# Mutating an antibody Fv against Fe2+ transport system protein A

The target is Fe2+ transport system protein A from Bacillota.

Target sequence (residues cited without a prefix): MSLFRAEPGNVRQVKNVSGSEKVKKFLFTLGCSEGEEITLVSVLAGNYIISLKDCRYAIDKNMAKAIELV

Starting Fv (heavy chain H: and light chain L:, each numbered sequentially): VH: EVQLVQSGAEVKKPGESLKISCKGSGYSASDLIVGWVRQMPGKGLEWMGMIDLYTSVTRYSPSFQGQVTISADKSITTAYLQWSSLKASDTAMYYCARDLITPKYFRMDPWGQGTLVTVSS VL: DIVMTQTPLSSPVTLGQPASISCRSSQSLQHPGYGNVLSWLQQRPGQPPRLLIYKASNRASGVPDRFSGSGAGTDFTLKISRVEAEDVGVYYCMQMLMYPDTFGGGTKVEIK

Co-folded model of the target and the binder:
Amino acid sequence: MSLFRAEPGNVRQVKNVSGSEKVKKFLFTLGCSEGEEITLVSVLAGNYIISLKDCRYAIDKNMAKAIELV
Amino acid sequence: EVQLVQSGAEVKKPGESLKISCKGSGYSASDLIVGWVRQMPGKGLEWMGMIDLYTSVTRYSPSFQGQVTISADKSITTAYLQWSSLKASDTAMYYCARDLITPKYFRMDPWGQGTLVTVSS
Amino acid sequence: DIVMTQTPLSSPVTLGQPASISCRSSQSLQHPGYGNVLSWLQQRPGQPPRLLIYKASNRASGVPDRFSGSGAGTDFTLKISRVEAEDVGVYYCMQMLMYPDTFGGGTKVEIK
């Protein structure tokens, strides 16, 4: 199941990141890699607000779909 | 013409419960993320936590975890801050503010007018 | 928690003269794709906080251009080019990049 469809508020773990090499590289620079804890906090105006290591990031729908959860 | 309107001032005794409100005027609940901020008399600002009215997700500052409850009623676009048992040290001004978190913005704007809570024996 | 340290504590200023307020964070507020996630707030006497600057240097709507923000990483500055009577109040820096959100201790600007 991808982060795009995750229930907000639950701490999840990243299984892998799919999509284009550009998407993978961007998410990797945020620290979004296999085994990392991630939470979907909010969805605001098409932005998926996530928490990684207590840092807040706003990612788009395509990036949210690229994040596979355990 | 969007704004946050808070409930009126409260005078309470220690041990009493309290629930104060922050209503979003001109917002859809799907667009409202509310942060709560405490300002003790003569002191600075302290972030207490937040709620996304759409997802119902909350986050608390560690300093306030277990001491207050943040909740919302999205049918009336309203967030709440609640104490089960007030202490004299809860005497403060309480603000709500909207979180706008996008790659372009990352800001708290607008702010509510504040709710003064006085807790005294 | 990211600690935000403001100086000076108080800044008495002659009308029409500049004021400069410093904010230092215990960790970098620079993030990939977002820039420096640092805001400046104004709180006039008896009023709620008001957003002045977001993302270090962007003025919020309706904020006069005599207010400017600068800085990066851990060191940030708010400048008022010509202080007016309505600028009296307490100024706070804050970050909302890392939970929990944190504020600086505030800088009181007053007319001498």

All structures are predicted, and each mutation's effect comes from comparing computed interfaces, not from measurement.

## 1. H:P103R and L:H31Q

With H:P103R and L:H31Q, the candidate outperforms the starting design in silico and becomes the baseline. In CDR-H3, proline rests against A58 alone; arginine also reaches I59 and D60 and hydrogen-bonds to N47 through side chain and backbone. In CDR-L1, glutamine keeps histidine's contact with Y57. The wider reach may outweigh losing H:D52's packing against S42 and H:T55's hydrogen bond to V41, but neither mutation is tested alone.

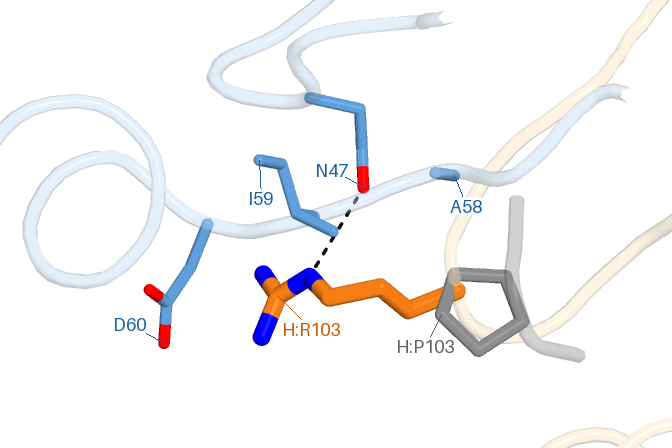
H:P103R with N47, A58, I59 and D60, showing the old side chain in gray, the new in orange and target residues in blue. The close-ups each come from a single predicted structure, whose polar contacts are dashed; the text counts only contacts that most of the models share.

## 2. L:L97R

L:L97R, in CDR-L3, is expected to enhance affinity and is carried forward. Both residues make the same backbone-to-backbone hydrogen bond with R56. Elsewhere, H:D52 settles back against S42, while H:R103 loses its N47 bonds and I59 contact. These shifts do not readily explain the gain.

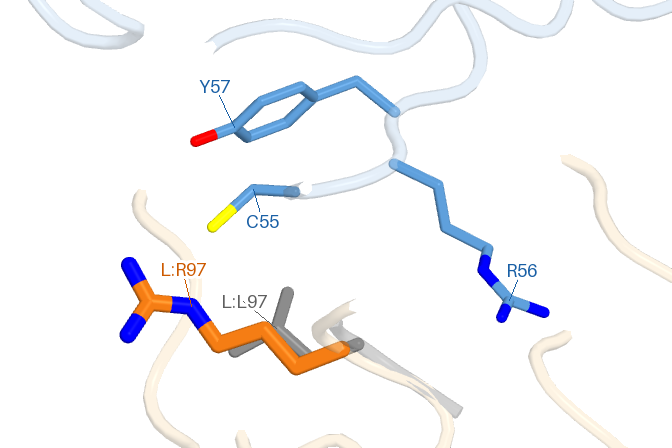
L:L97R beside C55, R56 and Y57.

## 3. H:T102V, H:R103W and L:M98D

Combining H:T102V, H:R103W and L:M98D makes binding far less likely, by the model, so the baseline stays. In CDR-H3, valine only grazes N47, where threonine packed, while tryptophan keeps A58 and adds F26 and a backbone bond to N47. H:R59 loses its bond to S51, and H:I101 leaves R56. In CDR-L3, aspartate retains methionine's contacts with D54 and C55, plausibly bringing two negative charges too close.

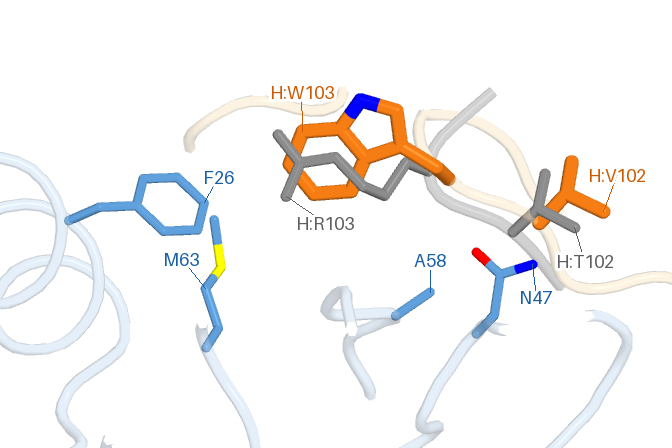
H:R103W and H:T102V with F26, N47, A58 and M63.

## 4. H:F106V and L:Y34T

The H:F106V and L:Y34T candidate roughly matches the baseline in silico and is not kept. Shrinking both aromatics removes CDR-H3 packing against R56, CDR-L1 packing against Y57 and A58, and a hydrogen bond to the A58 backbone. H:R103 regains its N47 bonds and touches D60, which may compensate.

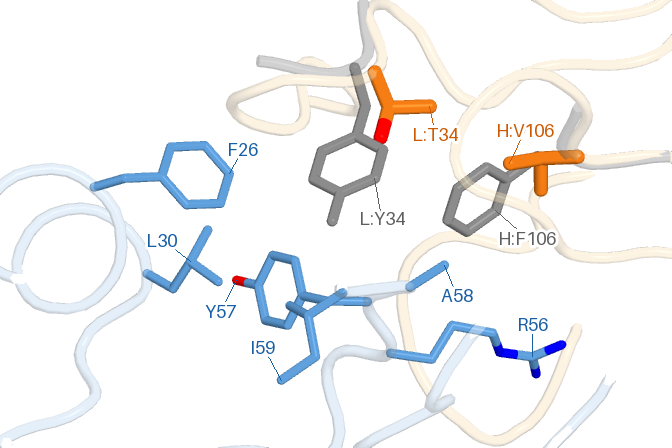
L:Y34T and H:F106V with F26, L30, R56, Y57, A58 and I59.

## 5. H:D52E, H:R59Y and L:P32G

Together, H:D52E, H:R59Y and L:P32G are expected to hurt greatly and are dropped. In CDR-H2, the longer glutamate touches S42 without aspartate's hydrogen bond, and tyrosine forfeits arginine's S51 bond and D54 salt bridge. In CDR-L1, glycine gives up proline's contact with T29. A new H:R103 salt bridge to D60 and H:D31 packing against L44 apparently cannot cover these losses.

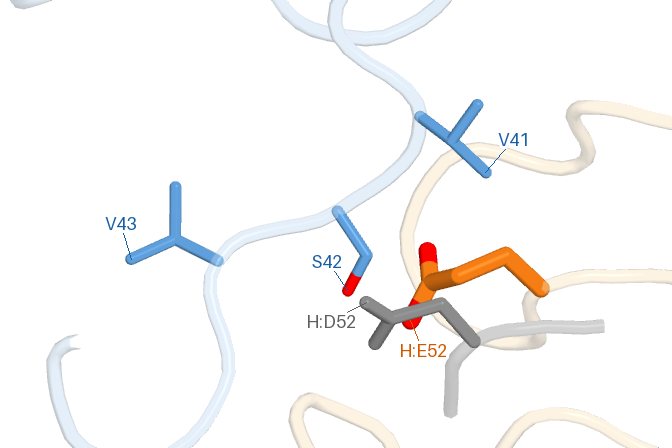
H:D52E beside V41, S42 and V43.

## 6. H:D52F, L:M96Y and L:M98F

Carrying H:D52F, L:M96Y and L:M98F, this candidate underperforms by a wide margin in silico; the baseline holds. H:F52 meets S42 but has no side-chain group to hydrogen-bond with it. In CDR-L3, L:Y96 loses the backbone bond to R56, and L:F98 keeps C55 but not D54. Three rigid rings may fit poorly against this largely polar surface.

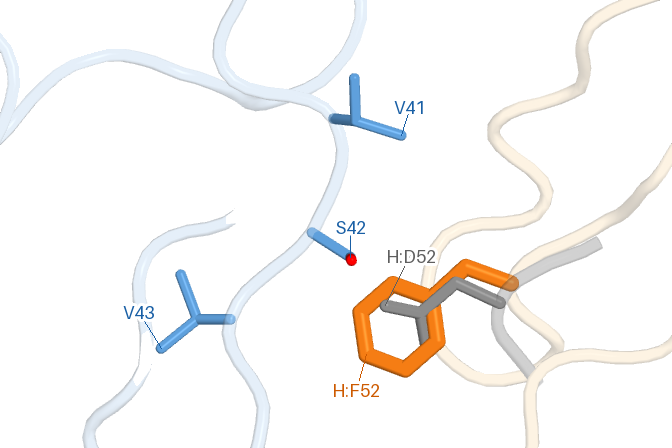
H:D52F with V41, S42 and V43.

## 7. H:D52Q and H:T102N

H:D52Q with H:T102N is expected to reduce affinity, and neither is retained. Glutamine lies against S42 without the hydrogen bond, asparagine preserves threonine's N47 contact, and L:Y99 gains packing against D54. The longer side chain at H:52 is a plausible cause, though it is not isolated.

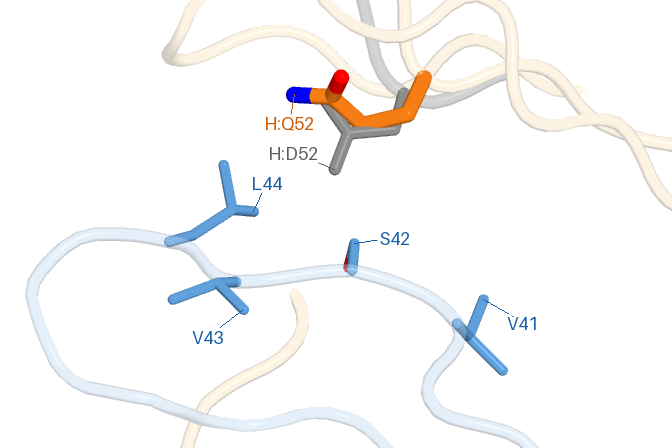
H:D52Q near V41, S42, V43 and L44.

## 8. L:G33E

By the model, L:G33E leaves the Fv less likely to bind, so glycine stays. Glutamate in this CDR-L1 position presses against F26, which glycine only brushes, and H:R59 loses its S51 bond. A carboxylate is probably a poor partner for that nonpolar ring, or the loop may need glycine's flexibility.

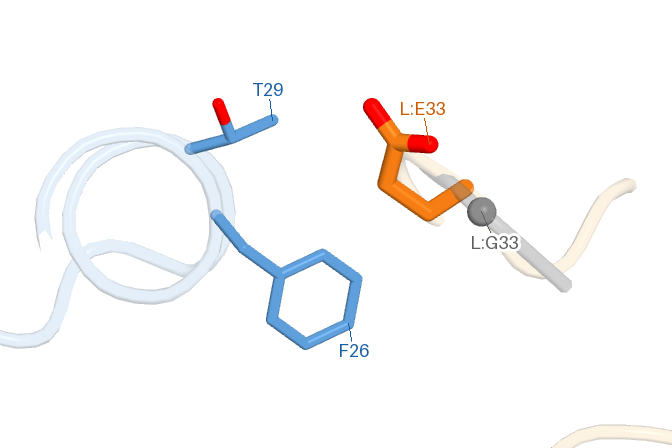
L:G33E with F26 and T29.

## 9. H:D31F, H:R59Q and H:I101Y

A large drop in affinity is expected from H:D31F, H:R59Q and H:I101Y, which are discarded. In CDR-H1, phenylalanine covers L44 and A45, where aspartate hardly reaches L44. Glutamine trades arginine's S51 and D54 interactions for a hydrogen bond to R56; tyrosine also bonds to R56 while keeping isoleucine's packing there and against I49. Meanwhile L:M96 and L:R97 lose their backbone bonds to R56, and L:Y99 its packing. The new partners may disturb the light chain's hold on R56.

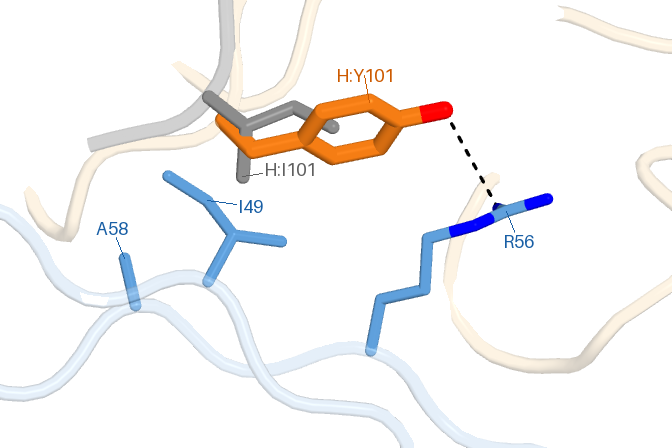
H:I101Y among I49, R56 and A58.

## 10. H:D31F and L:D101K

Pairing H:D31F with L:D101K severely underperforms in silico, leaving the baseline unchanged. The model cannot place this Fv reliably, so its contacts are unknown. In the baseline, L:D101 of CDR-L3 forms a salt bridge with R56, and lysine would presumably turn attraction into repulsion. H:D31F, shared with candidate 9, may also contribute.

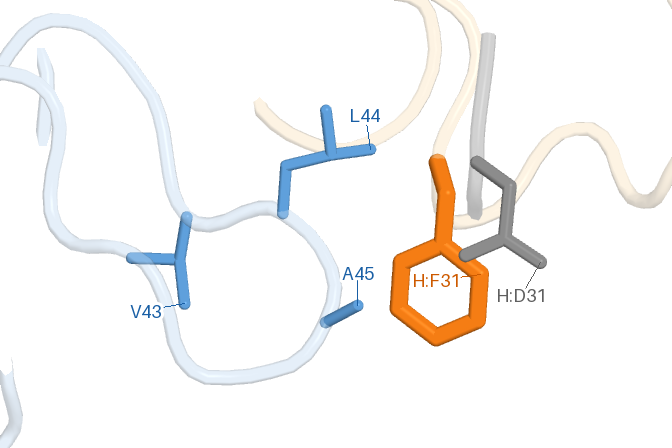
H:D31F laid onto the baseline's pose, with V43, L44 and A45.

## 11. H:R103Y and L:P32S

H:R103Y and L:P32S are expected to hurt and are set aside. Arginine's packing against A58 and proline's against T29 fade to glancing contacts: tyrosine near N47 and A58, serine near F26, T29 and L30. A looser fit in either loop could account for the result.

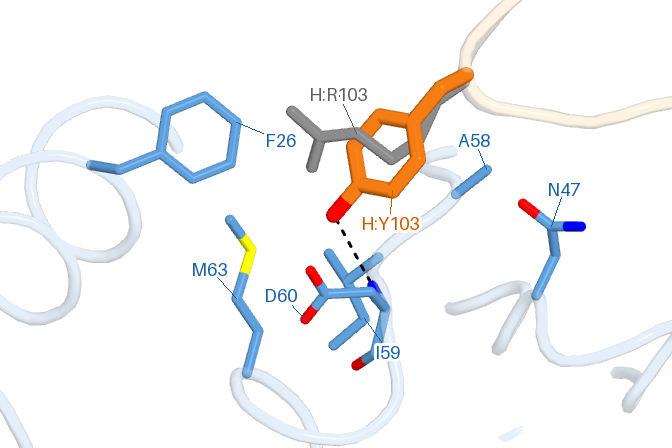
H:R103Y with F26, N47, A58, I59, D60 and M63.

## 12. H:M50S and L:Q31W

After H:M50S and L:Q31W, the model finds binding less likely, and the baseline stands. In CDR-H2, serine loses methionine's faint contacts with V41 and S42. Tryptophan still meets Y57 but lacks glutamine's hydrogen bond to the R56 backbone. H:D52 also stops packing against S42. These losses seem to outweigh added packing by H:R103 and L:Y99.

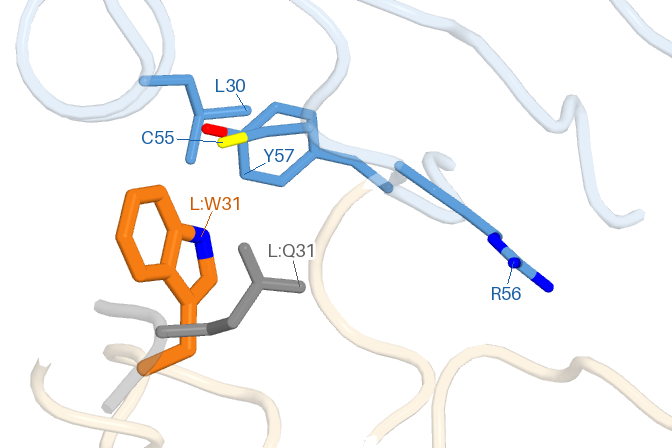
L:Q31W with L30, C55, R56 and Y57.

## 13. H:D52S and H:L53V

The CDR-H2 pair H:D52S and H:L53V is expected to help, giving a new baseline. Serine surrenders aspartate's S42 hydrogen bond and only skims V41 and S42; neither residue at H:53 makes a lasting contact. However, H:D31 now bonds to S42, H:T55 recovers its bond to the V41 backbone, and L:M96 packs against R56. Since serine drops the same bond as glutamate, phenylalanine and glutamine, size may be the difference, with a small residue letting its neighbors engage.

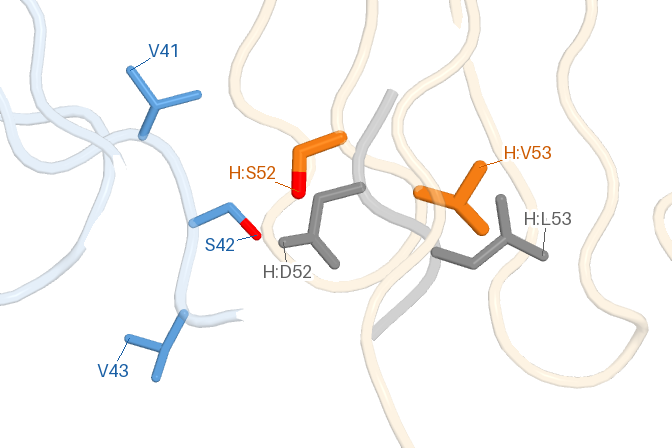
H:D52S and H:L53V with V41, S42 and V43.

## 14. H:Y54H

H:Y54H makes little difference in silico and is not adopted here. Neither tyrosine nor histidine at this CDR-H2 position consistently touches the target, which fits the neutral result.

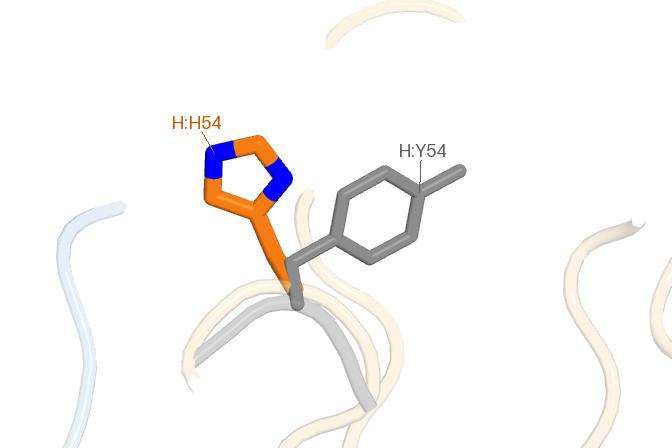
H:Y54H, with no target residue close enough to draw.

## 15. H:Y54H, H:D99L and H:Y105R

With H:Y54H, H:D99L and H:Y105R, the candidate outperforms the baseline in silico, and all three are kept. In CDR-H3, leucine replaces aspartate's salt bridge to R56 with a marginal contact. H:54 and H:105 have no persistent target contact before or after. H:R59's S51 bond and L:M96's R56 packing also disappear, so the contacts leave the gain unexplained. Because H:Y54H alone is neutral, the benefit probably involves one or both CDR-H3 mutations.

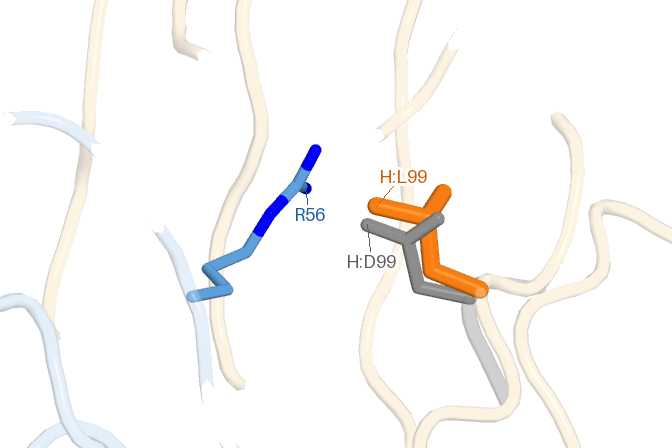
H:D99L beside R56.

## The resulting design

Candidate 15 is the best overall: it far outperforms the starting design in silico, with a confidently predicted interface. It carries H:D52S, H:L53V, H:Y54H, H:D99L, H:P103R, H:Y105R, L:H31Q and L:L97R.

Final sequence: VH: EVQLVQSGAEVKKPGESLKISCKGSGYSASDLIVGWVRQMPGKGLEWMGMISVHTSVTRYSPSFQGQVTISADKSITTAYLQWSSLKASDTAMYYCARLLITRKRFRMDPWGQGTLVTVSS VL: DIVMTQTPLSSPVTLGQPASISCRSSQSLQQPGYGNVLSWLQQRPGQPPRLLIYKASNRASGVPDRFSGSGAGTDFTLKISRVEAEDVGVYYCMQMRMYPDTFGGGTKVEIK

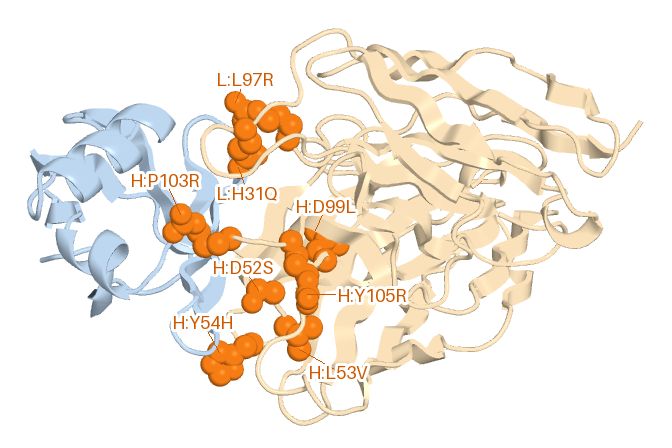
The final complex, with the target pale blue, the binder pale orange and side chains that differ from the start as orange spheres.

## What this target wants

The predictions favor an interface built around the target's D54–A58 stretch. R56 takes an acidic partner at L:D101 and nonpolar or aromatic packing from H:I101, H:F106 and L:Y99. D54 takes a basic partner at H:R59, with uncharged L:M98 alongside. L:Q31 and L:Y34 pack against Y57 and hydrogen-bond to the target backbone, although the rings at L:34 and H:106 can be lost together at little predicted cost.

Around this center, the model prefers a small residue at H:52, with polar H:D31 and H:T55 bonding to S42 and V41, and nonpolar H:V57 against P8, G9 and V41. It also favors arginine at L:97, and designs with arginine at H:103 and proline at L:32.

The predictions argue against glutamate at L:33 and, on evidence from combined mutations only, against larger residues at H:52, aromatics at H:31 or H:103, replacing H:R59, and placing like charges beside D54 or R56.